Side-chain swaps in a minibinder against steroid delta-isomerase

The binder covered a patch of bacterial steroid delta-isomerase made up of one face of a helix, a neighbouring proline-rich loop, the end of a strand and a stretch near the C-terminus. All structures and binding effects described here were computed, and none was measured.

Target sequence: MPTSADMKAVMTRYAALVSAGDAEAVVALYADNATIEDPVGAPIQSGREAIVKFYQGACASGVKIKVLSGPYGSFGNSAAMTAEVLVDVPGQGPTRIELIEVMEFDAQGKISAMRAYWAQEDMKPA

Starting binder, 91 residues: MKKLTEAQRKFVEAFKNFLEEVKKKGGMTPEEYFKFRFYFILFVFSIGGKYPTDEEFVKELERLAQKLEQDEDFEEVAEAMIKILEKLLEQ

Structure prediction before any mutation:
């Protein structure tokens, strides 16, 4: 099982890799059968092909992630952070979303689930 | 039967136009896939005010979105989604 420090390091690396546009490196942080729920309540993306599509799209769109607080670890297999996401929203333009990201990790320290907490009212002009 | 606000109407028109473009191409690039997810999420959770109130309508859209993301019968599924949006605009 990953340590609390290991999970925090993965989340910090995740934010840097997405911001660098390195989709392949981001996907490598994930387990093969992992899930993405972003935002929480949207259809769950599951498995490697879906995760690859998700991050190829995010990186191609120039998404930037800045950690606002944390990451925060735990005595379990989960960690969380608050973050600012900059994204170009279709029909709206540059947008800033403040959200909470929660990740679960498998025994090999790979991300097994990612959930992002945000809704329409959290979207602000950037 | 709820009417779309002016802002919601413009959003639905933009989503429909996006679907027409990708239908014409027969597929989506990774960037277009990301945009599609934004359009879909914002549509499903925002158009009925705060959340959609028609569970059958939302369920049908979710089923079509899943098929579209899997690239099965892409043009037929995109057309089905376009027709749903056109129906809303006729209100």
């Amino acid at each position: 099982m990953p340590t609390s420090a290991d999970m925090k390091a993965v989340m910090t690396r995740y934010a840097a890799l997405v911001s660098a546009g390195d989709a392949e490196a981001v996907v490598a942080l994930y387990a093969d059968n992992a899930t993405i729920e972003d935002p929480v309540g949207a259809p769950i993306q599951s498995g490697r092909e879906a995760i690859v599509k998700f991050y190829q799209g995010a990186c191609a769109s120039g998404v930037k992630i800045k950690v606002l607080s944390g990451p925060y670890g735990s005595f379990g297999n989960s960690a969380a952070m608050t973050a600012e996401v900059l994204v170009d929203v279709p029909g709206q333009g540059p947008t800033r979303i403040e959200l909470i990201e929660v990740m679960e990790f498998d025994a090999q320290g790979k991300i097994s689930a990612m959930r992002a907490y945000w809704a329409q009212e959290d979207m602000k002009p950037a | 039967m709820k009417k779309l606000t002016e802002a919601q109407r413009k959003f639905v028109e933009a989503f429909k136009n996006f679907l027409e473009e990708v239908k014409k191409k027969g597929g989506m690039t990774p960037e277009e896939y990301f945009k599609f997810r934004f359009y879909f999420i914002l549509f499903v959770f925002s158009i009925g005010g705060k959340y959609p109130t028609d569970e059958e309508f939302v369920k049908e859209l979710e089923r079509l979105a899943q098929k579209l993301e899997q690239d099965e019968d892409f043009e037929e599924v995109a057309e089905a989604m376009i027709k749903i949006l056109e129906k809303l605009l006729e209100q």

The binder's second helix made nearly all the starting contacts. Each round applied several swaps to the baseline, the best design so far, and compared the result with it. Swaps always refer to the binder, and the target's residues are identified as such.

Round 1 combined E31K and F40Y. E31 had grazed the target helix at G57, A60 and S61, and F40 had rested on target P43. The swaps rendered the binder more potent in predicted binding, and the variant became the baseline. K31 settled against target S61, while Y40 kept the ring-on-proline contact. The longer lysine may have reached the helix more easily, although either swap could have been responsible.

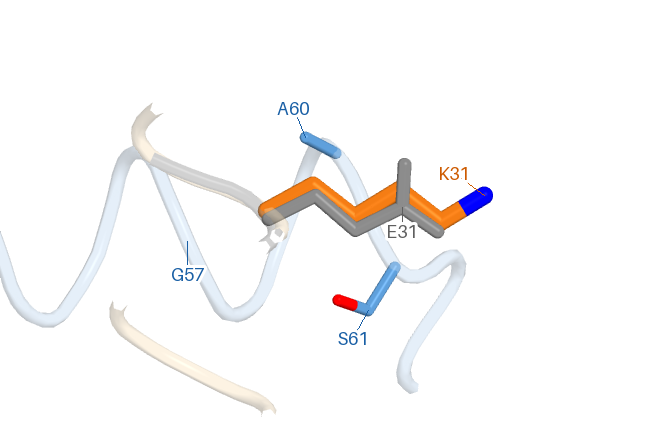
E31K beside target G57, A60 and S61, with the old side chain gray, the new one orange and target residues blue. Only one of the repeated predictions is pictured each time, with dashes for its possible hydrogen bonds; some don't hold up in repeat predictions, and the text doesn't count them.

Round 2 tried S46N and D71E. S46 had hydrogen-bonded to target Q120, and D71, in a loop, had no steady partner. The binder was predicted to grip the target about the same, so the baseline stayed. N46 kept the bond and added some packing, suggesting that either small polar residue could serve. E71 found no lasting contact.

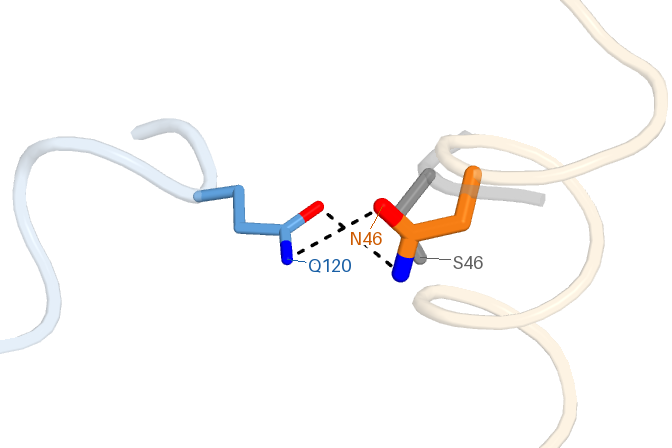
S46N beside target Q120.

Round 3 paired R37F with E69Y. R37 had hydrogen-bonded to the backbone of target D38 and lain against target Q45 and F54, while E69 had a backbone hydrogen bond with target K53. The variant was expected to associate about as readily as the baseline and was not kept. F37 lost the bond but met target D38 and F54; Y69 kept its bond and added target Q45. New packing may have offset the lost polar contact.

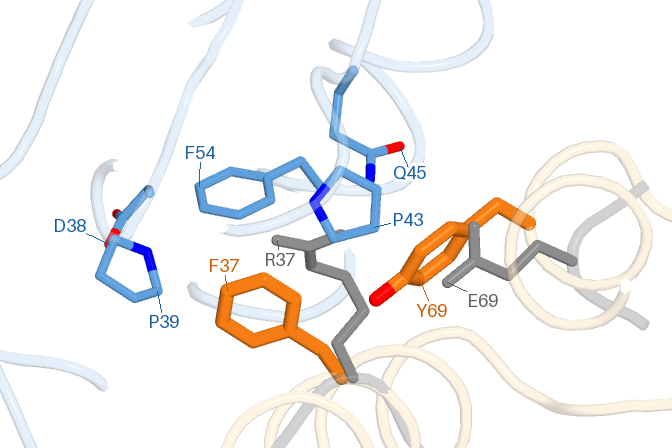
R37F and E69Y with target D38, P39, P43, Q45 and F54.

Round 4 brought F11S, F38Y, F45W and S46G. On the target, F11 had brushed P90, F38 had nestled against V87, V89, P90 and W118, F45 had covered G41 and A42, and S46 had bonded to Q120. Predicted binding went down. Y38 traded target P90 for M123, W45 only skimmed the loop, and S11 and G46 held nothing steadily. The lost bond, or a hydroxyl among nonpolar residues, could have contributed.

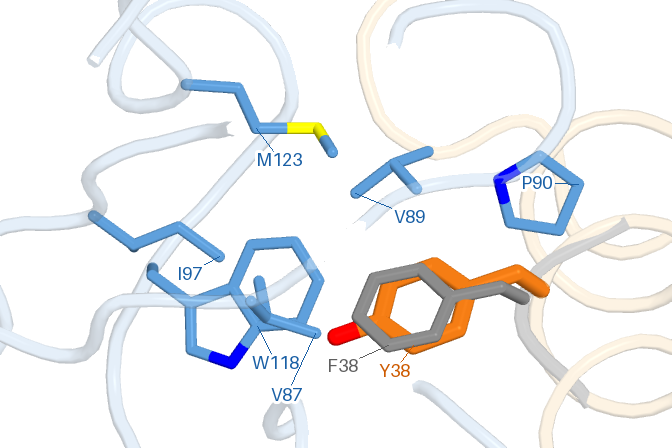
F38Y among target V87, V89, P90, W118 and M123.

Round 5 introduced Y33E and R37Y. Y33 had hydrogen-bonded to target Q45 and leaned on target K53, and R37 had bonded to the target D38 backbone. What followed was a decline in predicted binding. No reliable bound arrangement emerged, so new contacts could not be read. Replacing the broad ring at 33 with a short acid was one plausible cause.

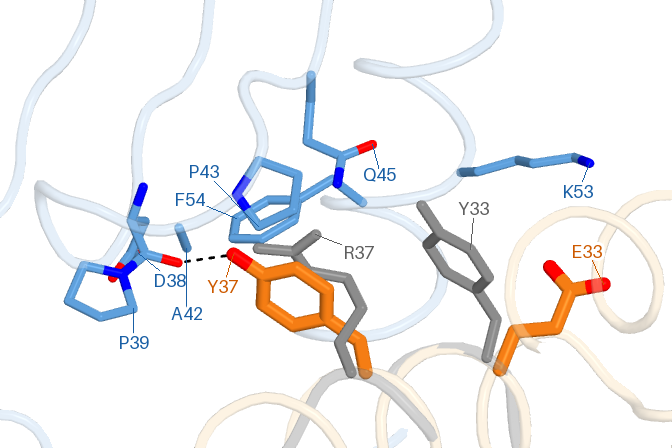
R37Y and Y33E near target D38, Q45, K53 and F54.

Round 6 made the swaps F34R, R37A, Y39E and E69L. F34 had spanned target G57, A58, S61, V63 and V87, and Y39 had lain on target P90; R37 and E69 had bonded to target D38 and K53. The computed change in binding was a large decrease, and the binder's placement was uncertain. Putting charges on nonpolar contacts while truncating residue 37 probably removed too much at once.

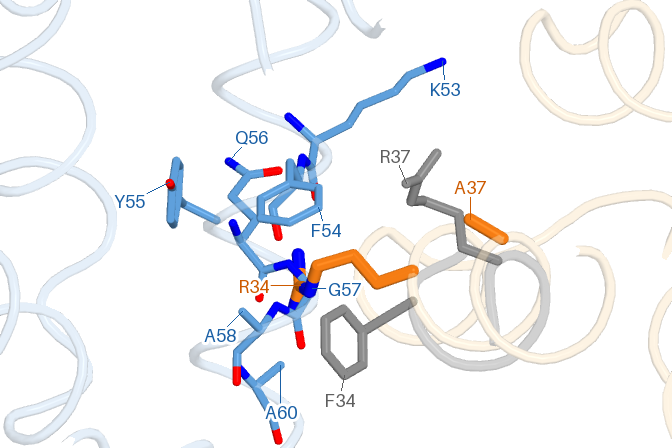
F34R and R37A, laid onto the earlier design's pose, near target F54, G57 and A58.

Round 7 combined R37H and F38V, altering the partner of target D38 and the ring against target V87, V89, P90 and W118. These swaps rendered the binder far less potent in predicted binding, with no dependable model of the complex. Both new side chains were shorter and may have fallen short of their partners.

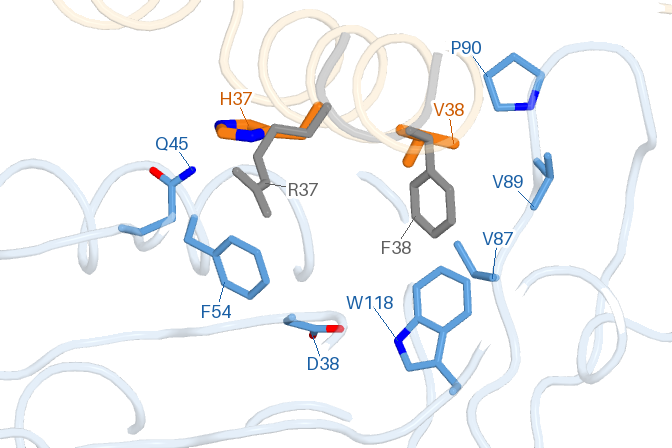
F38V and R37H with target D38, F54, V87, V89, P90 and W118.

Round 8 tried F34M and Q70A. F34 had stretched from the target helix to target V63 and V87, whereas Q70 had no stable contact. The binder was predicted to grip better and became the baseline. M34 kept only target G57, A58 and S61, and A70 grazed target K53. Binder F38 shifted from target W118 to M123, binder L42 gained target Q120, and binder I41 left target A42. Flexible methionine may have let the helix seat differently.

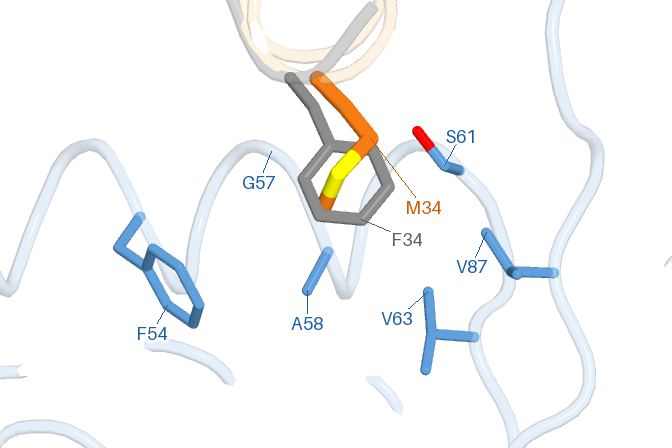
F34M against target G57, A58, S61, V63 and V87.

Round 9 paired Y39N with Q66A. Y39 had rested on target P90, and Q66, in the third helix, had brushed target P43. The variant was expected to associate less readily than the baseline. N39 hardly reached the proline, A66 lost contact, and binder M34 slipped off target S61. Aromatic rings stack well on proline, and a small amide was probably a poor substitute.

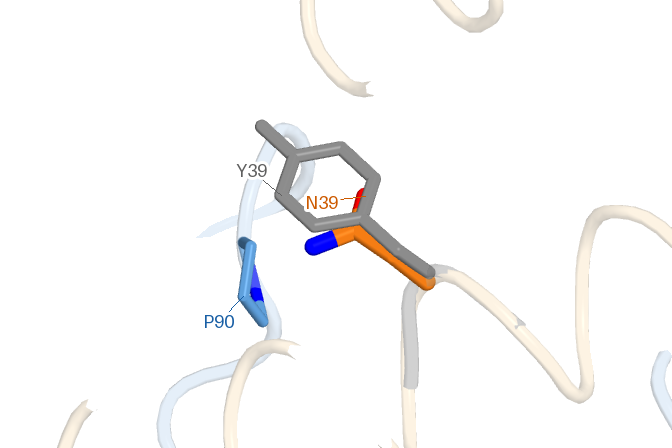
Y39N beside target P90.

Round 10 brought L42Y and Q66M. L42 had lain against target Q120 and M123, and Q66 had lightly touched target P43. Predicted binding fell. Y42 kept only target Q120, and M66 had no steady partner. Leucine may have fitted the target's methionine better than a rigid ring, though the swap at 66 could also have mattered.

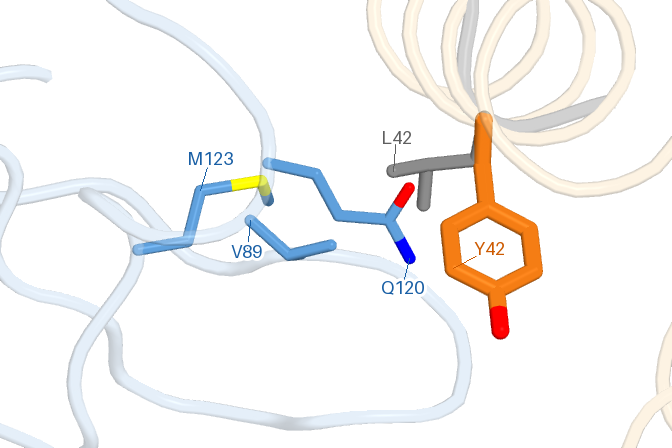
L42Y with target V89, Q120 and M123.

Round 11 introduced R37M and F38Y. R37 had met target D38 and F54, and F38 had met target V87, V89, P90 and M123. The result was a steep decline in predicted binding, without a trustworthy pose. Methionine could not supply the side-chain hydrogen bond, and the added hydroxyl may again have suited the nonpolar patch poorly.

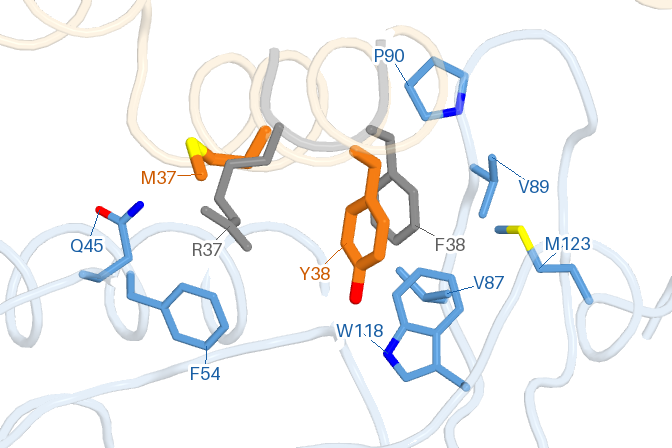
F38Y and R37M with target F54, V87, V89, P90 and M123.

Round 12 made the swaps F45A and E69F. F45 had covered target G41 and A42, while E69 had hydrogen-bonded to target Q45 and, through backbone, K53. The computed change in binding was an increase, giving a new baseline. A45 touched target Q120, F69 lay on target P43 and Q45, and binder F38 regained target W118. Bulk at 45 was evidently dispensable, and nonpolar packing at 69 may have outweighed the lost bonds.

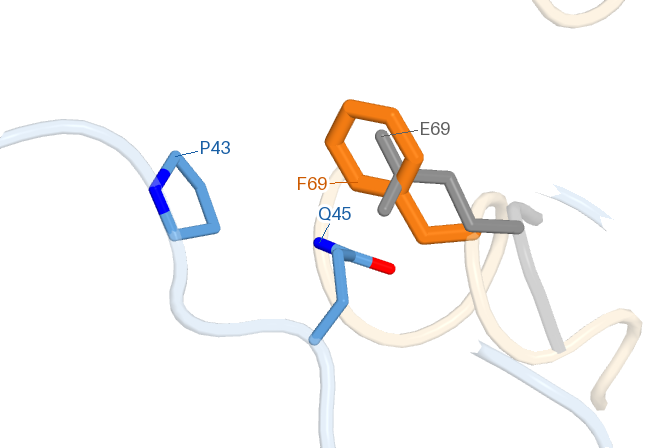
E69F beside target P43 and Q45.

Round 13 combined P30Y, R37F, I41V and A45G. On the target, P30 had touched Q56, R37 had touched D38 and F54, I41 had touched P39, and A45 had touched Q120. The set rendered the binder much less potent in predicted binding, and its position was unresolved. R37F had been tolerated in round 3, so suspicion also fell on the lost proline and on valine and glycine, both weak helix formers.

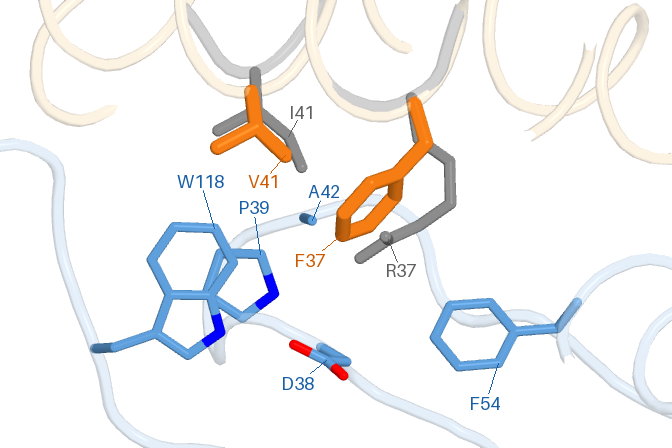
R37F and I41V with target D38, P39, A42, F54 and W118.

Round 14 tried K31F and A45P. K31 now only skimmed target A60 and S61, and A45 sat against target Q120. The binder was predicted to grip worse. F31 packed more fully and P45 kept its partner, so the contacts did not explain the loss. Proline may have distorted the interface helix.

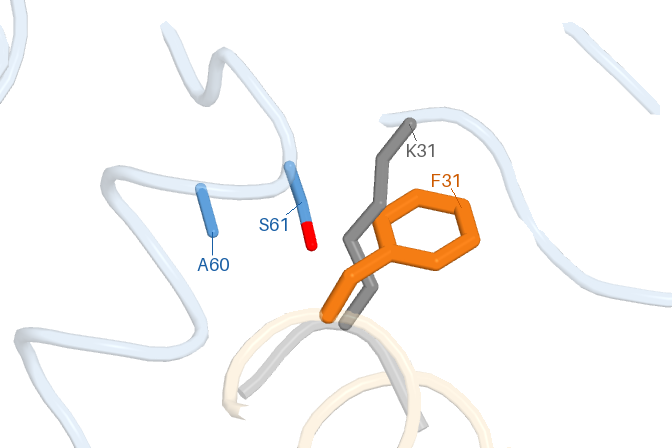
K31F beside target A60 and S61.

Round 15 paired P30T with M34L. P30 had rested on target Q56, and M34 on target G57, A58 and S61. The variant was expected to associate far less readily than the baseline. T30 added target A60, but L34 kept only target G57. Branched leucine perhaps could not lie along this shallow surface as methionine or a flat ring had.

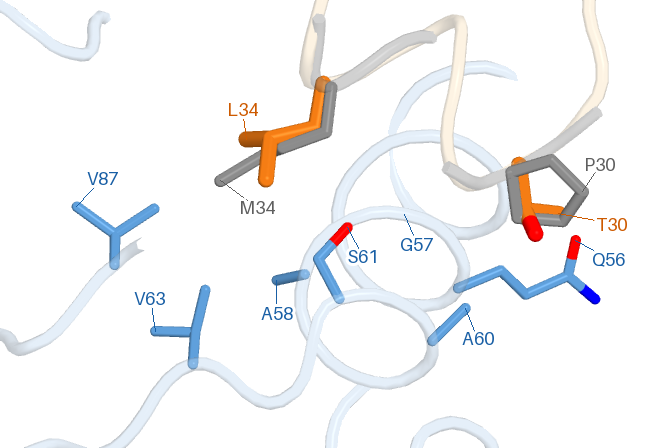
M34L and P30T along target Q56, G57, A58, A60 and S61.

Round 16 brought K35D, R37Y, D71E and E75K. K35 had grazed target P90, R37 had met target D38 and F54, D71 had grazed target K53, and E75 had no steady contact. Predicted binding went up, and the variant became the baseline. Y37 kept the bond to the target D38 backbone while packing on D38 and F54, D35 met target P90, and E71 formed a salt bridge with target K53; K75 stayed free. Binder M34 gained target F54, though contacts with target W118, P39 and P43 were lost elsewhere. Tyrosine's pairing of ring and hydrogen-bond donor, and glutamate's longer reach, plausibly helped. Neither had brought a gain in rounds 5 and 2, so context seemed to matter.

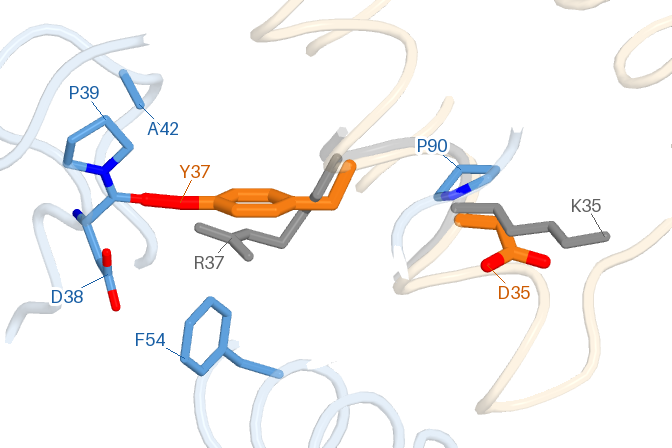
R37Y and K35D with target D38, F54 and P90.

Round 17 introduced Y39I and F69N. Y39 had lain on target P90, and F69 by then only brushed target P43, Q45 and K53. A sharp decline in predicted binding followed. Yet I39 still touched the proline, N69 made a backbone bond with target K53, and binder Y37 gained a bond to target D38, although binder M34 left target F54. The contacts explained little, but losing both aromatic faces may have been costly.

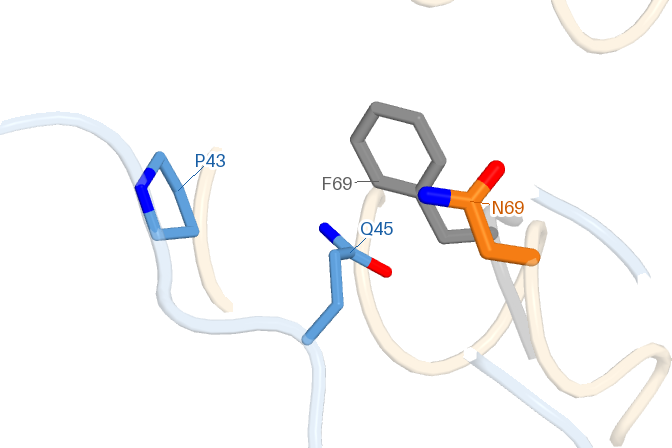
F69N beside target P43 and Q45.

Round 18 made the swaps Y33W, D35Q, I41L and F69M. On the target, Y33 had bonded to Q45 and leaned on K53, D35 had met P90, I41 had met W118, and F69 had skimmed P43, Q45 and K53. The computed change in binding was an increase, and the variant was carried forward. W33 gave up the bond but covered target Q45, K53 and F54, the last of which binder M34 left. L41 reached target P39, A42 and W118, M69 settled on target P43, and Q35 only grazed target P90. Binder Q66 now packed on target P43 and bonded to the target I44 backbone. A closer fit around the loop was a likely shared cause.

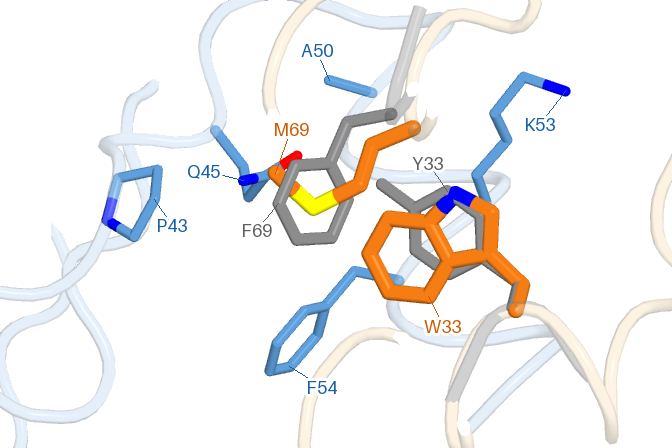
Y33W and F69M with target P43, Q45, K53 and F54.

Round 19 combined P30E, W33Y, M34L and Y39E. On the target, P30 had touched Q56, W33 had covered Q45, K53 and F54, M34 had lain along G57, A58 and S61, and Y39 had met P90. The swaps rendered the binder far less potent in predicted binding, leaving no credible pose. Tyrosine at 33 had served earlier baselines, so the other swaps were likelier causes.

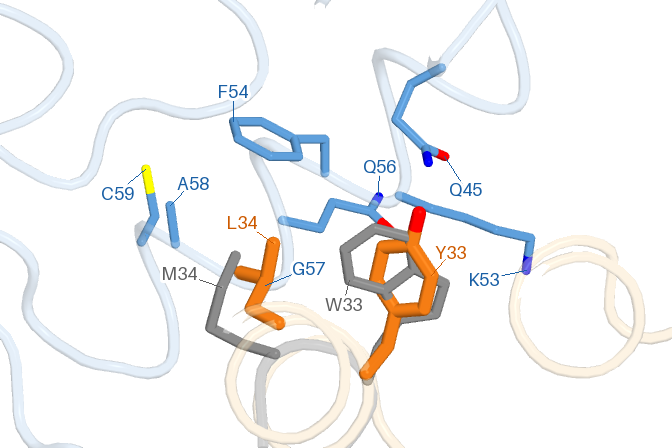
M34L and W33Y, laid onto the earlier design's pose, near target Q45, K53, F54, G57 and A58.

The best design overall came from round 18 and accumulated the swaps of rounds 1, 8, 12, 16 and 18. It was predicted to bind far better than the starting design, through a confidently modelled interface.

Final binder: MKKLTEAQRKFVEAFKNFLEEVKKKGGMTPKEWMQFYFYYLLFVASIGGKYPTDEEFVKELERLAQKLMAEEDFKEVAEAMIKILEKLLEQ

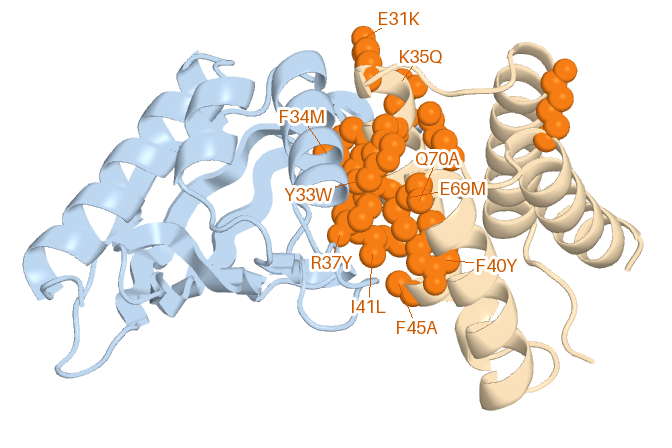
The final complex, with the target pale blue, the binder pale orange and side chains that differ from the start as orange spheres.

Because no swap was tested alone, the preferences that emerged were inferences. The predictions favored a largely nonpolar second helix, with tryptophan at binder position 33 over target Q45, K53 and F54, methionine at 34 along target G57, A58 and S61, and tyrosine at 37, packing on target F54 and bonding to the D38 backbone. They favored phenylalanine at 38 against target V87, V89, P90 and M123, tyrosines at 39 and 40 on target P90 and P43, leucines at 41 and 42 toward target W118 and M123, proline at 30 and alanine at 45. In support, binder Q66 and M69 held the target loop around P43, and binder E71 paired with target K53.

The predictions disfavored variants with a charge at binder positions 33, 34 or 39, leucine at 34, alanine, histidine or methionine at 37, glycine or proline at 45, or any of the replacements tried for binder P30, F38 and Y39.